Researcher: The target is a lipoyl-binding domain-containing protein from Lactobacillaceae.

Target sequence: MNEATYFWTKEIDGKTRVGLTKAGQDELGSIKFANLPSVGDQVTAGKTLMSVEAEKAVSDIDSPVSGKIVAVNPQLDNDFDALNGEAEADAWLVDVQPA

Starting minibinder sequence: SREERVERVFERHRAEMKATPFYEVMLKHKERLKEKSYGASFFLTLQEVAIEEGVPKEEQKAMFKLFYPLAKDVFEALQ

This is the structural model for those sequences.
């Protein structure tokens, strides 16, 4: 699994925002479900960030960064349309506080 | 057939699921989960099931992680 293909990152006020690229969307197909970590969880670069069910795959997808989850996109509670839309900025997943 | 392959996947995972707190939930909703797998809707259906069964939201993420190996193998059996 290639994290660099699936994710973009953006630094926001000392935190790293992780989102899904258009290339990641194309590779997976339409995303039906994602199981994201919770605020307070630790994530590690190269280890699972999330599990997805999509048209082309059911996969664990590895995190591109390490740190503590400090925010999760609230739109993704039970509606994953933001991950399939045109605006990559809306397809953000989590904010990570680096160590 | 697809149905036979999916049934074998569920049987292969039976012992693993029996060790979880969600084994009876899986058995109760097995045919629904099998049917929805054909449309890549296993986890959406599992989320609906979790709500129906009263699984607290904080436990739902763990439930989804426990079902992931089953869901992945079902998806692969359908390819």
């Amino acid at each position: 699994m290639n994290e660099a293909t699936y994710f973009w990152t953006k630094e926001i006020d000392g935190k790293t925002r992780v989102g899904l690229t258009k290339a990641g969307q194309d590779e997976l197909g339409s995303i039906k479900f994602a199981n994201l970590p919770s605020v307070g969880d630790q994530v590690t670069a190269g280890k699972t960030l999330m599990s997805v069910e999509a048209e082309k795959a059911v996969s664990d997808i590895d995190s591109p960064v390490s740190g503590k989850i400090v925010a999760v996109n609230p739109q993704l509670d039970n509606d994953f349309d933001a991950l399939n839309g045109e605006a990559e900025a809306d397809a953000w997943l989590v904010d990570v506080q680096p160590a | 057939s697809r149905e036979e392959r999916v049934e074998r996947v569920f049987e292969r995972h039976r012992a693993e699921m029996k060790a979880t707190p969600f084994y009876e939930v899986m058995l109760k909703h097995k045919e629904r989960l099998k049917e929805k797998s054909y449309g890549a809707s296993f986890f959406l259906t599992l989320q609906e099931v979790a709500i129906e069964e009263g699984v607290p939201k904080e436990e739902q993420k763990a439930m989804f992680k426990l079902f992931y190996p089953l869901a992945k193998d079902v998806f692969e059996a359908l390819q």

Modeller: Every structure and binding outcome here is a prediction drawn from a modelled interface, and none is measured.

Researcher: In the first round, which way does the binder's Phe75 to Tyr shift predicted affinity?

Modeller: Downward; affinity likely drops. Phe75, in helix 4, lies against the target's Lys56, Ala57 and Val58. Tyrosine adds hydrogen bonds to the target backbone from Glu55 to Ala57 but stops packing on Lys56. Those bonds may not repay the lost packing and the cost of stripping water from a hydroxyl. The starting design remains the current lead.

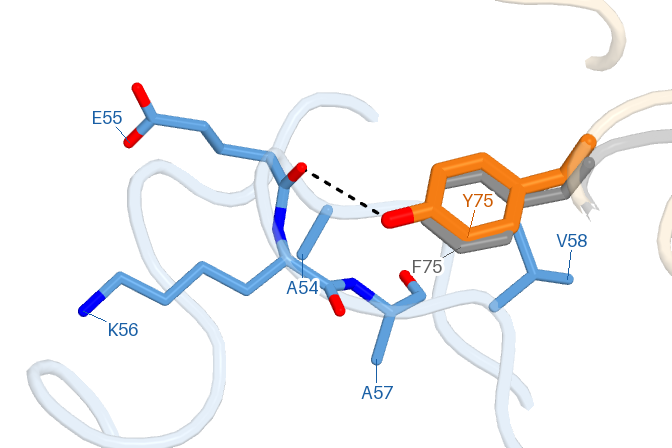
Phe75 to Tyr beside target residues Ala54 to Val58, with the old side chain gray, the new one orange and the target's residues blue. Throughout, dashed lines are the polar contacts of just the one model drawn; the text goes by what most predictions agree on, which may be fewer bonds.

Researcher: What happens when the binder carries Ala40 to Glu, Ser41 to Lys and Phe42 to Lys?

Modeller: Predicted binding deteriorates sharply, so all three are dropped. Where this loop enters helix 3, the backbone of binder residues 41 to 43 hydrogen-bonds to the target's Glu53. With the mutations, the pose shifts and those bonds vanish. The binder's Phe43 leaves the target's Phe33 and Glu53 for Val58, while its Leu46 takes up Glu53. The charged trio seems to dislodge an anchor, though no single mutation can be blamed.

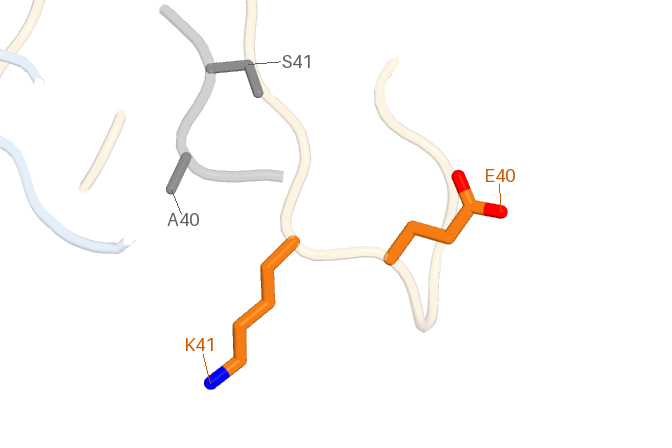
Ser41 to Lys and Ala40 to Glu, with the old binder laid onto the new pose and no target residue near enough to draw.

Researcher: Does Phe64 to Tyr weaken or strengthen binding?

Modeller: It strengthens predicted binding, and this becomes the current lead. Both rings sit in helix 4 against the target's Phe33 and Asn35. A ring with a polar tip plausibly suits that mixed aromatic and polar surface, but no new hydrogen bond appears, so the contacts leave the gain unexplained.

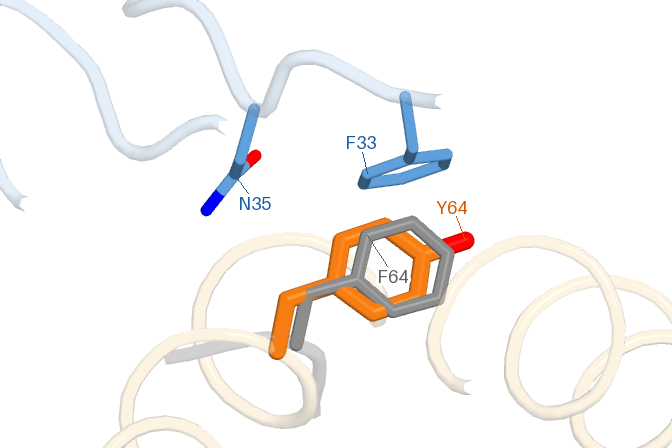
Phe64 to Tyr beside the target's Phe33 and Asn35.

Researcher: Does binding rise after Phe75 to Val?

Modeller: No, it is predicted to fall steeply, and Phe75 stays. Of the target's Lys56, Ala57 and Val58, the shorter valine reaches only Val58. The binder's Lys72 also loses its hydrogen bond to that residue's backbone. In this design, the lost coverage seems to loosen the end of helix 4.

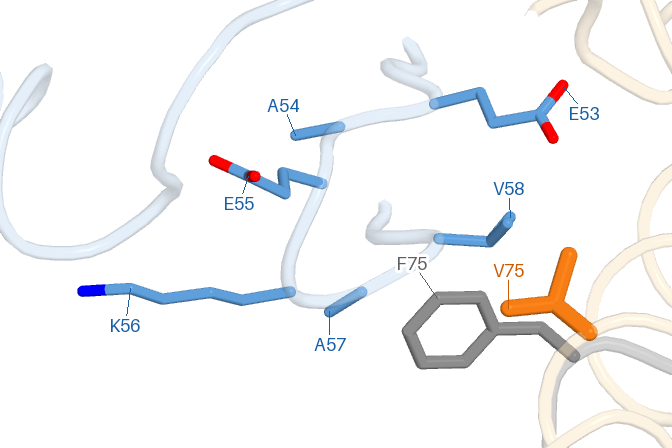
Phe75 to Val beside target residues Glu53 to Val58.

Researcher: Is the Lys65 to Phe variant a stronger binder?

Modeller: No, it is predicted to be much weaker, and is set aside. Either side chain at this helix 4 position only grazes the target's Asn35, so the contacts don't account for the drop. Possibly a greasy ring fits poorly where a charged lysine could stay in water.

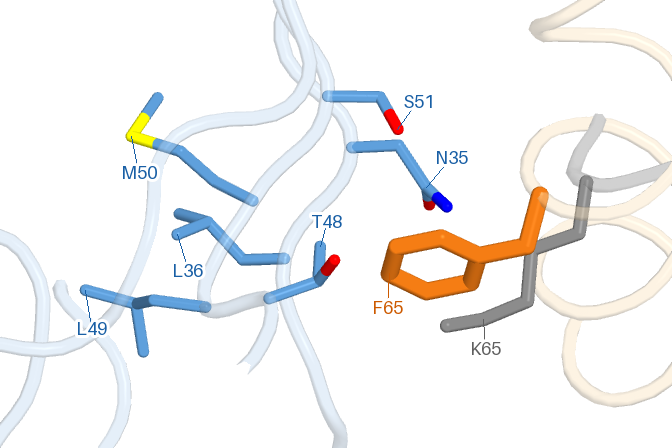
Lys65 to Phe near the target's Asn35, Leu36 and Thr48 to Ser51.

Researcher: Is Lys61 to Arg worth synthesizing for tighter binding?

Modeller: Probably not; predicted binding looks unchanged, so Lys61 stays. Arginine preserves this helix 4 residue's hydrogen bonds to the target's Asn35 and Leu36, adds packing on Leu36 and Pro37, and forms a salt bridge with the target's Asp41. The binder's Gln47 also bonds to the backbone of the target's Asp77. Extra contacts need not help, perhaps because they also cost hydration and side-chain freedom.

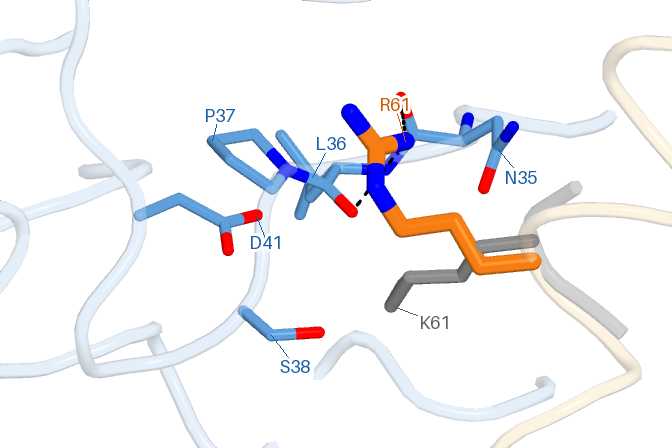
Lys61 to Arg beside the target's Asn35 to Ser38 and Asp41.

Researcher: Which way does affinity move with Lys61 to Arg, Tyr68 to Phe and Phe75 to Arg together?

Modeller: Downward in the prediction, so the current lead stands. Phe68 keeps tyrosine's packing on the target's Ser51 and Val58 to Asp60, but has no hydroxyl to bond to the Asp60 backbone. Arg75 trades packing on the target's Lys56 and Ala57 for a salt bridge to Glu53 and a bond to Ala54's backbone. The binder's Lys72 loses its hydrogen bond too. Arg61 again pairs with the target's Asp41 and was neutral alone, so suspicion falls on the other two mutations.

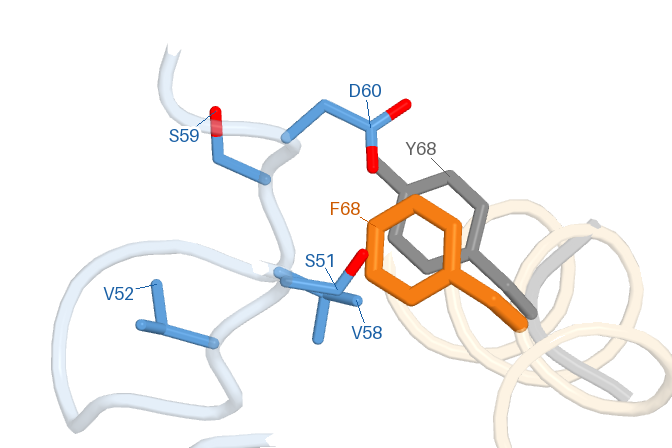
Tyr68 to Phe beside the target's Ser51, Val52 and Val58 to Asp60.

Researcher: What happens to binding with Lys57 to Ser?

Modeller: It probably deteriorates badly, so Lys57 is kept. This helix 4 lysine forms a salt bridge with the target's Asp77, which short, uncharged serine cannot replace. The binder's Lys61 and Lys72 also lose bonds to the target's Asn35 and Val58, although Tyr68 gains one to Val58. The bridge may help seat the whole helix.

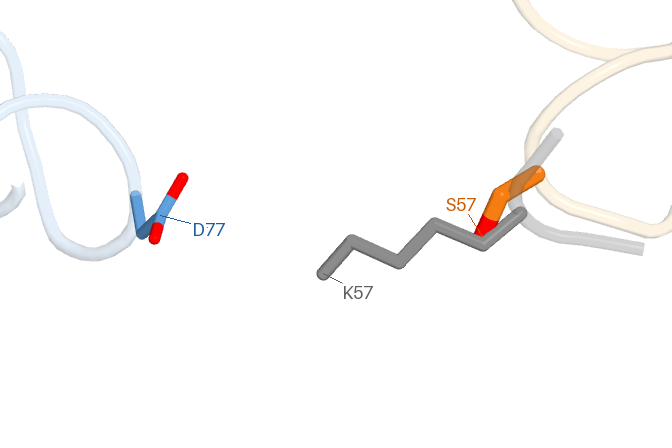
Lys57 to Ser beside the target's Asp77.

Researcher: Does Met26 to Tyr weaken or strengthen binding?

Modeller: The prediction is that it strengthens it, making this the current lead. Neither residue, in helix 2, has lasting contact with the target. Elsewhere, the binder's Gln47 gains a hydrogen bond to the backbone of the target's Asp77, but that bond also appeared with Arg61, without benefit. An indirect effect through the binder's fold is possible, though unproven.

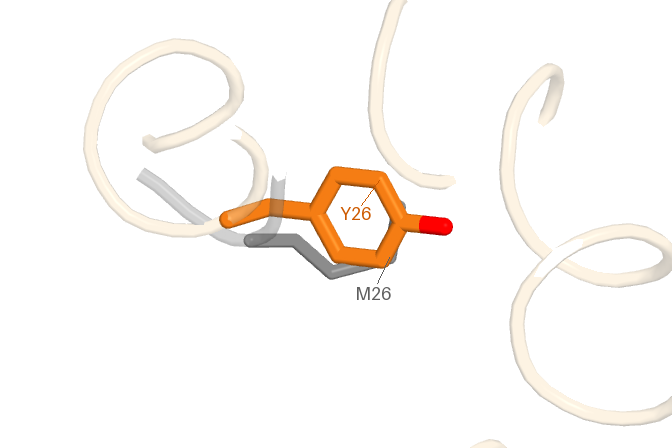
Met26 to Tyr, with no target residue near enough to draw.

Researcher: Does binding rise after Gln47 to Met?

Modeller: No, it is predicted to stay flat, and Gln47 remains. In helix 3, glutamine bonds to the backbone of the target's Asp77 and rests on Asn78. Methionine gives up the bond and packs on Phe33 as well as Asn78, while the binder's Leu44 loses Phe33. The exchange looks roughly even.

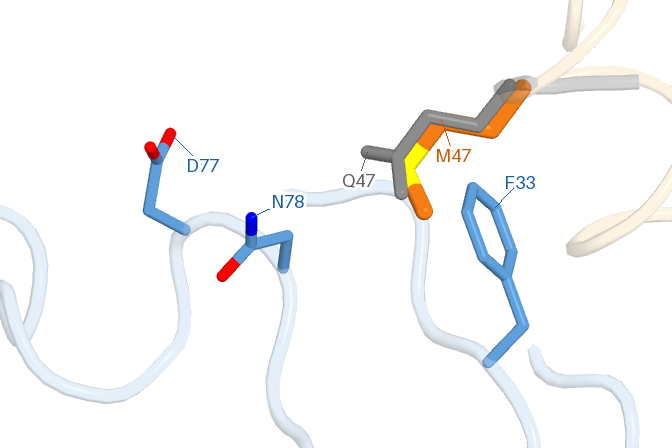
Gln47 to Met beside the target's Phe33, Asp77 and Asn78.

Researcher: Is a variant with Phe22 to Tyr, Val25 to Ile and Thr45 to Val a stronger binder?

Modeller: No, it is expected to bind about as well, so none is adopted. These positions, in a loop, helix 2 and helix 3 respectively, have no persistent target contact before or after. The binder's Lys61 gains packing on the target's Asn35 to Pro37, while its Ala40 loses a backbone bond to the target's Lys32, and these changes may cancel.

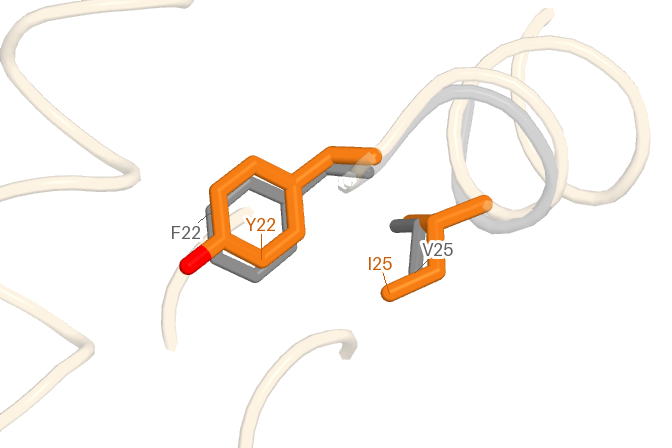
Phe22 to Tyr and Val25 to Ile, with no target residue near enough to draw.

Researcher: On the current lead, which carries Tyr26, is Phe75 to Val worth synthesizing for tighter binding?

Modeller: Probably not; predicted binding looks unchanged, and Phe75 stays. Unlike before, valine keeps the packing on the target's Lys56, Ala57 and Val58, and the binder's Gln79 joins in on Lys56. This suggests that covering the patch matters more than having a ring, and that a mutation's cost depends on the design around it.

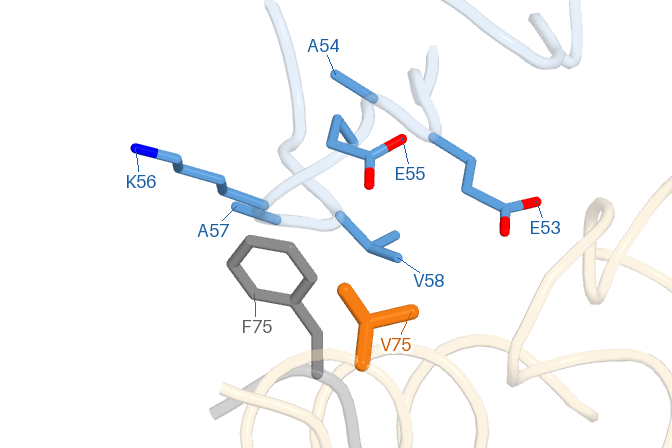
Phe75 to Val in the Tyr26 design, beside target residues Glu53 to Val58.

Researcher: Which way do Tyr68 to Ile, Ala71 to Val and Phe75 to Met shift affinity?

Modeller: Far downward in the prediction, so they are discarded. The binder has no reliable modelled placement, leaving no new contacts to read. The mutations remove both helix 4 rings covering the target's Val58, along with Tyr68's hydrogen bond, and enlarge Ala71, which only brushed Val58. Any of these could contribute.

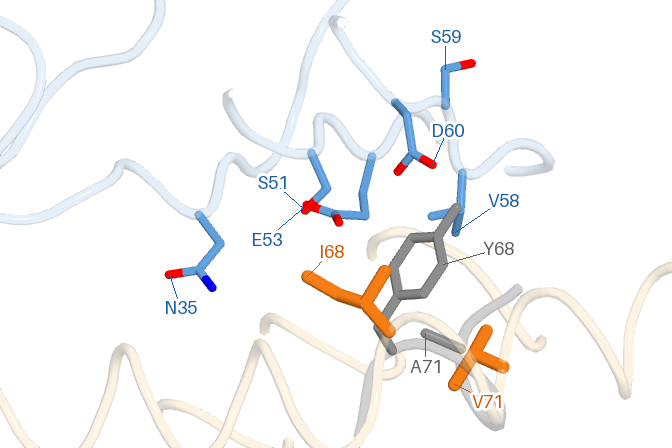
Tyr68 to Ile and Ala71 to Val, with the target's Asn35, Ser51, Glu53 and Val58 to Asp60.

Researcher: What happens when the binder carries Phe22 to Tyr, Gln47 to Arg and Val74 to His?

Modeller: Binding probably improves, and all three enter the current lead. Positions 22 and 74, the latter in helix 4, make no sustained target contact either way. Arg47 merely skims the target's Asp77 and Asn78, losing glutamine's bond and packing, while the binder's Lys61 gains packing on the target's Asn35. Positive charge near Asp77 might help, but the contacts offer no clear explanation, and no mutation can be credited alone.

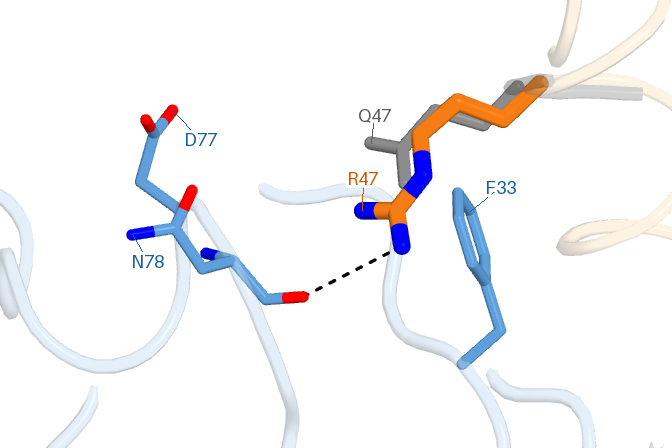
Gln47 to Arg near the target's Phe33, Asp77 and Asn78.

Researcher: Do Ala40 to Leu, Ala71 to Ile and Phe75 to Trp weaken or strengthen binding?

Modeller: They weaken predicted binding, so the current lead stands. Leu40 loses alanine's backbone bond to the target's Lys32, Ile71 still only brushes Val58, and Trp75 covers Lys56 to Val58 but misses Glu55, which Phe75 now reaches. The binder's Lys61 and Lys72 gain some packing, yet the added bulk seems to fit less well overall.

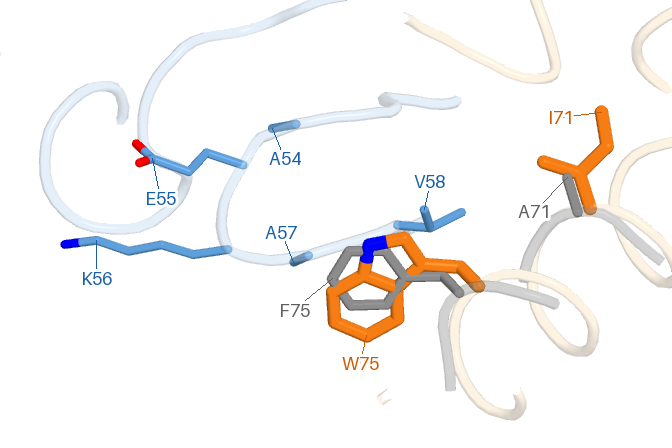
Phe75 to Trp and Ala71 to Ile beside target residues Ala54 to Val58.

Researcher: Does binding rise after Phe42 to Trp, Phe43 to Trp and Lys57 to Asn?

Modeller: No, it is predicted to fall heavily, with no dependable pose, and the set is dropped. Larger rings may crowd the start of helix 3, where the binder meets the target's Glu53 and Phe33. Asparagine also removes the charge that pairs with the target's Asp77, echoing Ser57, but the effects cannot be separated.

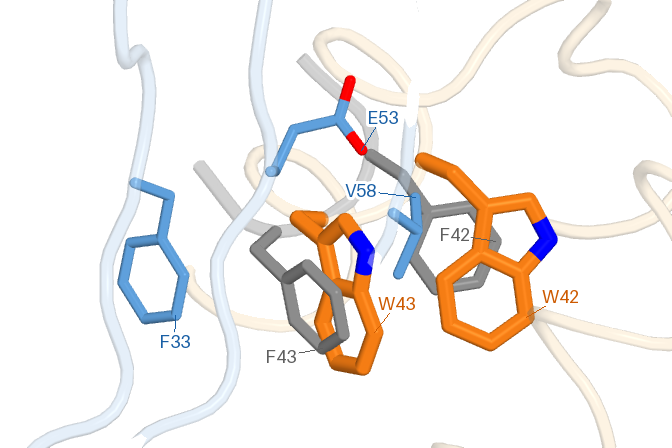
Phe43 to Trp and Phe42 to Trp, with the target's Phe33, Glu53 and Val58.

Researcher: Is a variant with Lys36 to Ile, Phe42 to Tyr and Phe75 to Glu a stronger binder?

Modeller: No, it is predicted to be far weaker and is not kept. Its placement is too uncertain to interpret. Isoleucine removes a loop charge close to the target's like-charged Lys32, which might have helped. However, tyrosine alters a residue whose backbone holds the target's Glu53, and glutamate replaces a packing ring with negative charge near the target's Glu55. Which mutation matters is unresolved.

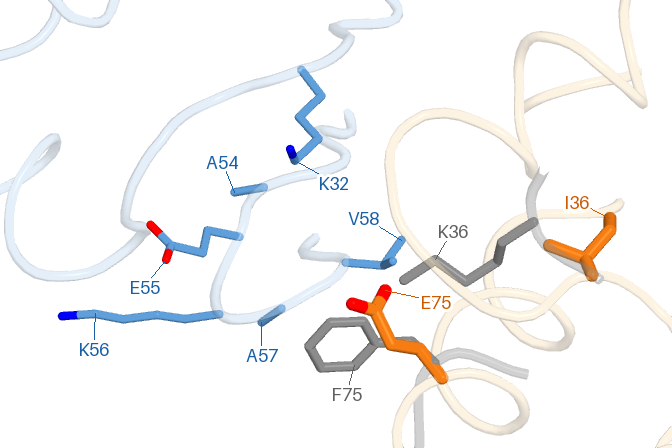
Phe75 to Glu and Lys36 to Ile, with the target's Lys32 and Ala54 to Val58.

Researcher: Which design is best overall?

Modeller: The current lead, carrying Phe22 to Tyr, Met26 to Tyr, Gln47 to Arg, Phe64 to Tyr and Val74 to His. It has a confidently modelled interface and is predicted to bind far better than the starting design.

Final sequence: SREERVERVFERHRAEMKATPYYEVYLKHKERLKEKSYGASFFLTLREVAIEEGVPKEEQKAMYKLFYPLAKDHFEALQ

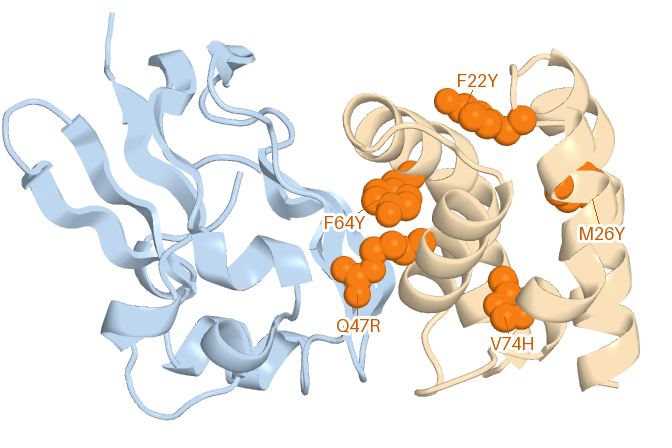
The final complex, with the target pale blue, the binder pale orange and side chains that differ from the start as orange spheres.

Researcher: What does this target want from a binder?

Modeller: The predictions favor an anchor at binder residues 40 to 44, with backbone bonds to the target's Lys32 and Glu53, and with Phe43 and Leu44 on its Phe33. Along helix 4, they favor a positive Lys57 for the target's Asp77, lysine or arginine at 61 for Asn35 and Leu36, and Tyr64 on Phe33 and Asn35. Further along, Tyr68 covers the target's Ser51 and Val58 to Asp60, Lys72 bonds to Val58's backbone, and position 75 needs nonpolar coverage of Lys56 to Val58, most dependably from phenylalanine. Positions outside the interface can help too, as Tyr26 does.

The predictions argue against removing the charge at 57, placing phenylalanine at 65 or adding a hydroxyl to the ring at 75. Less certainly, since those mutations come in groups, they also disfavor charge or extra bulk at 40 to 43 and 75, and replacing Tyr68.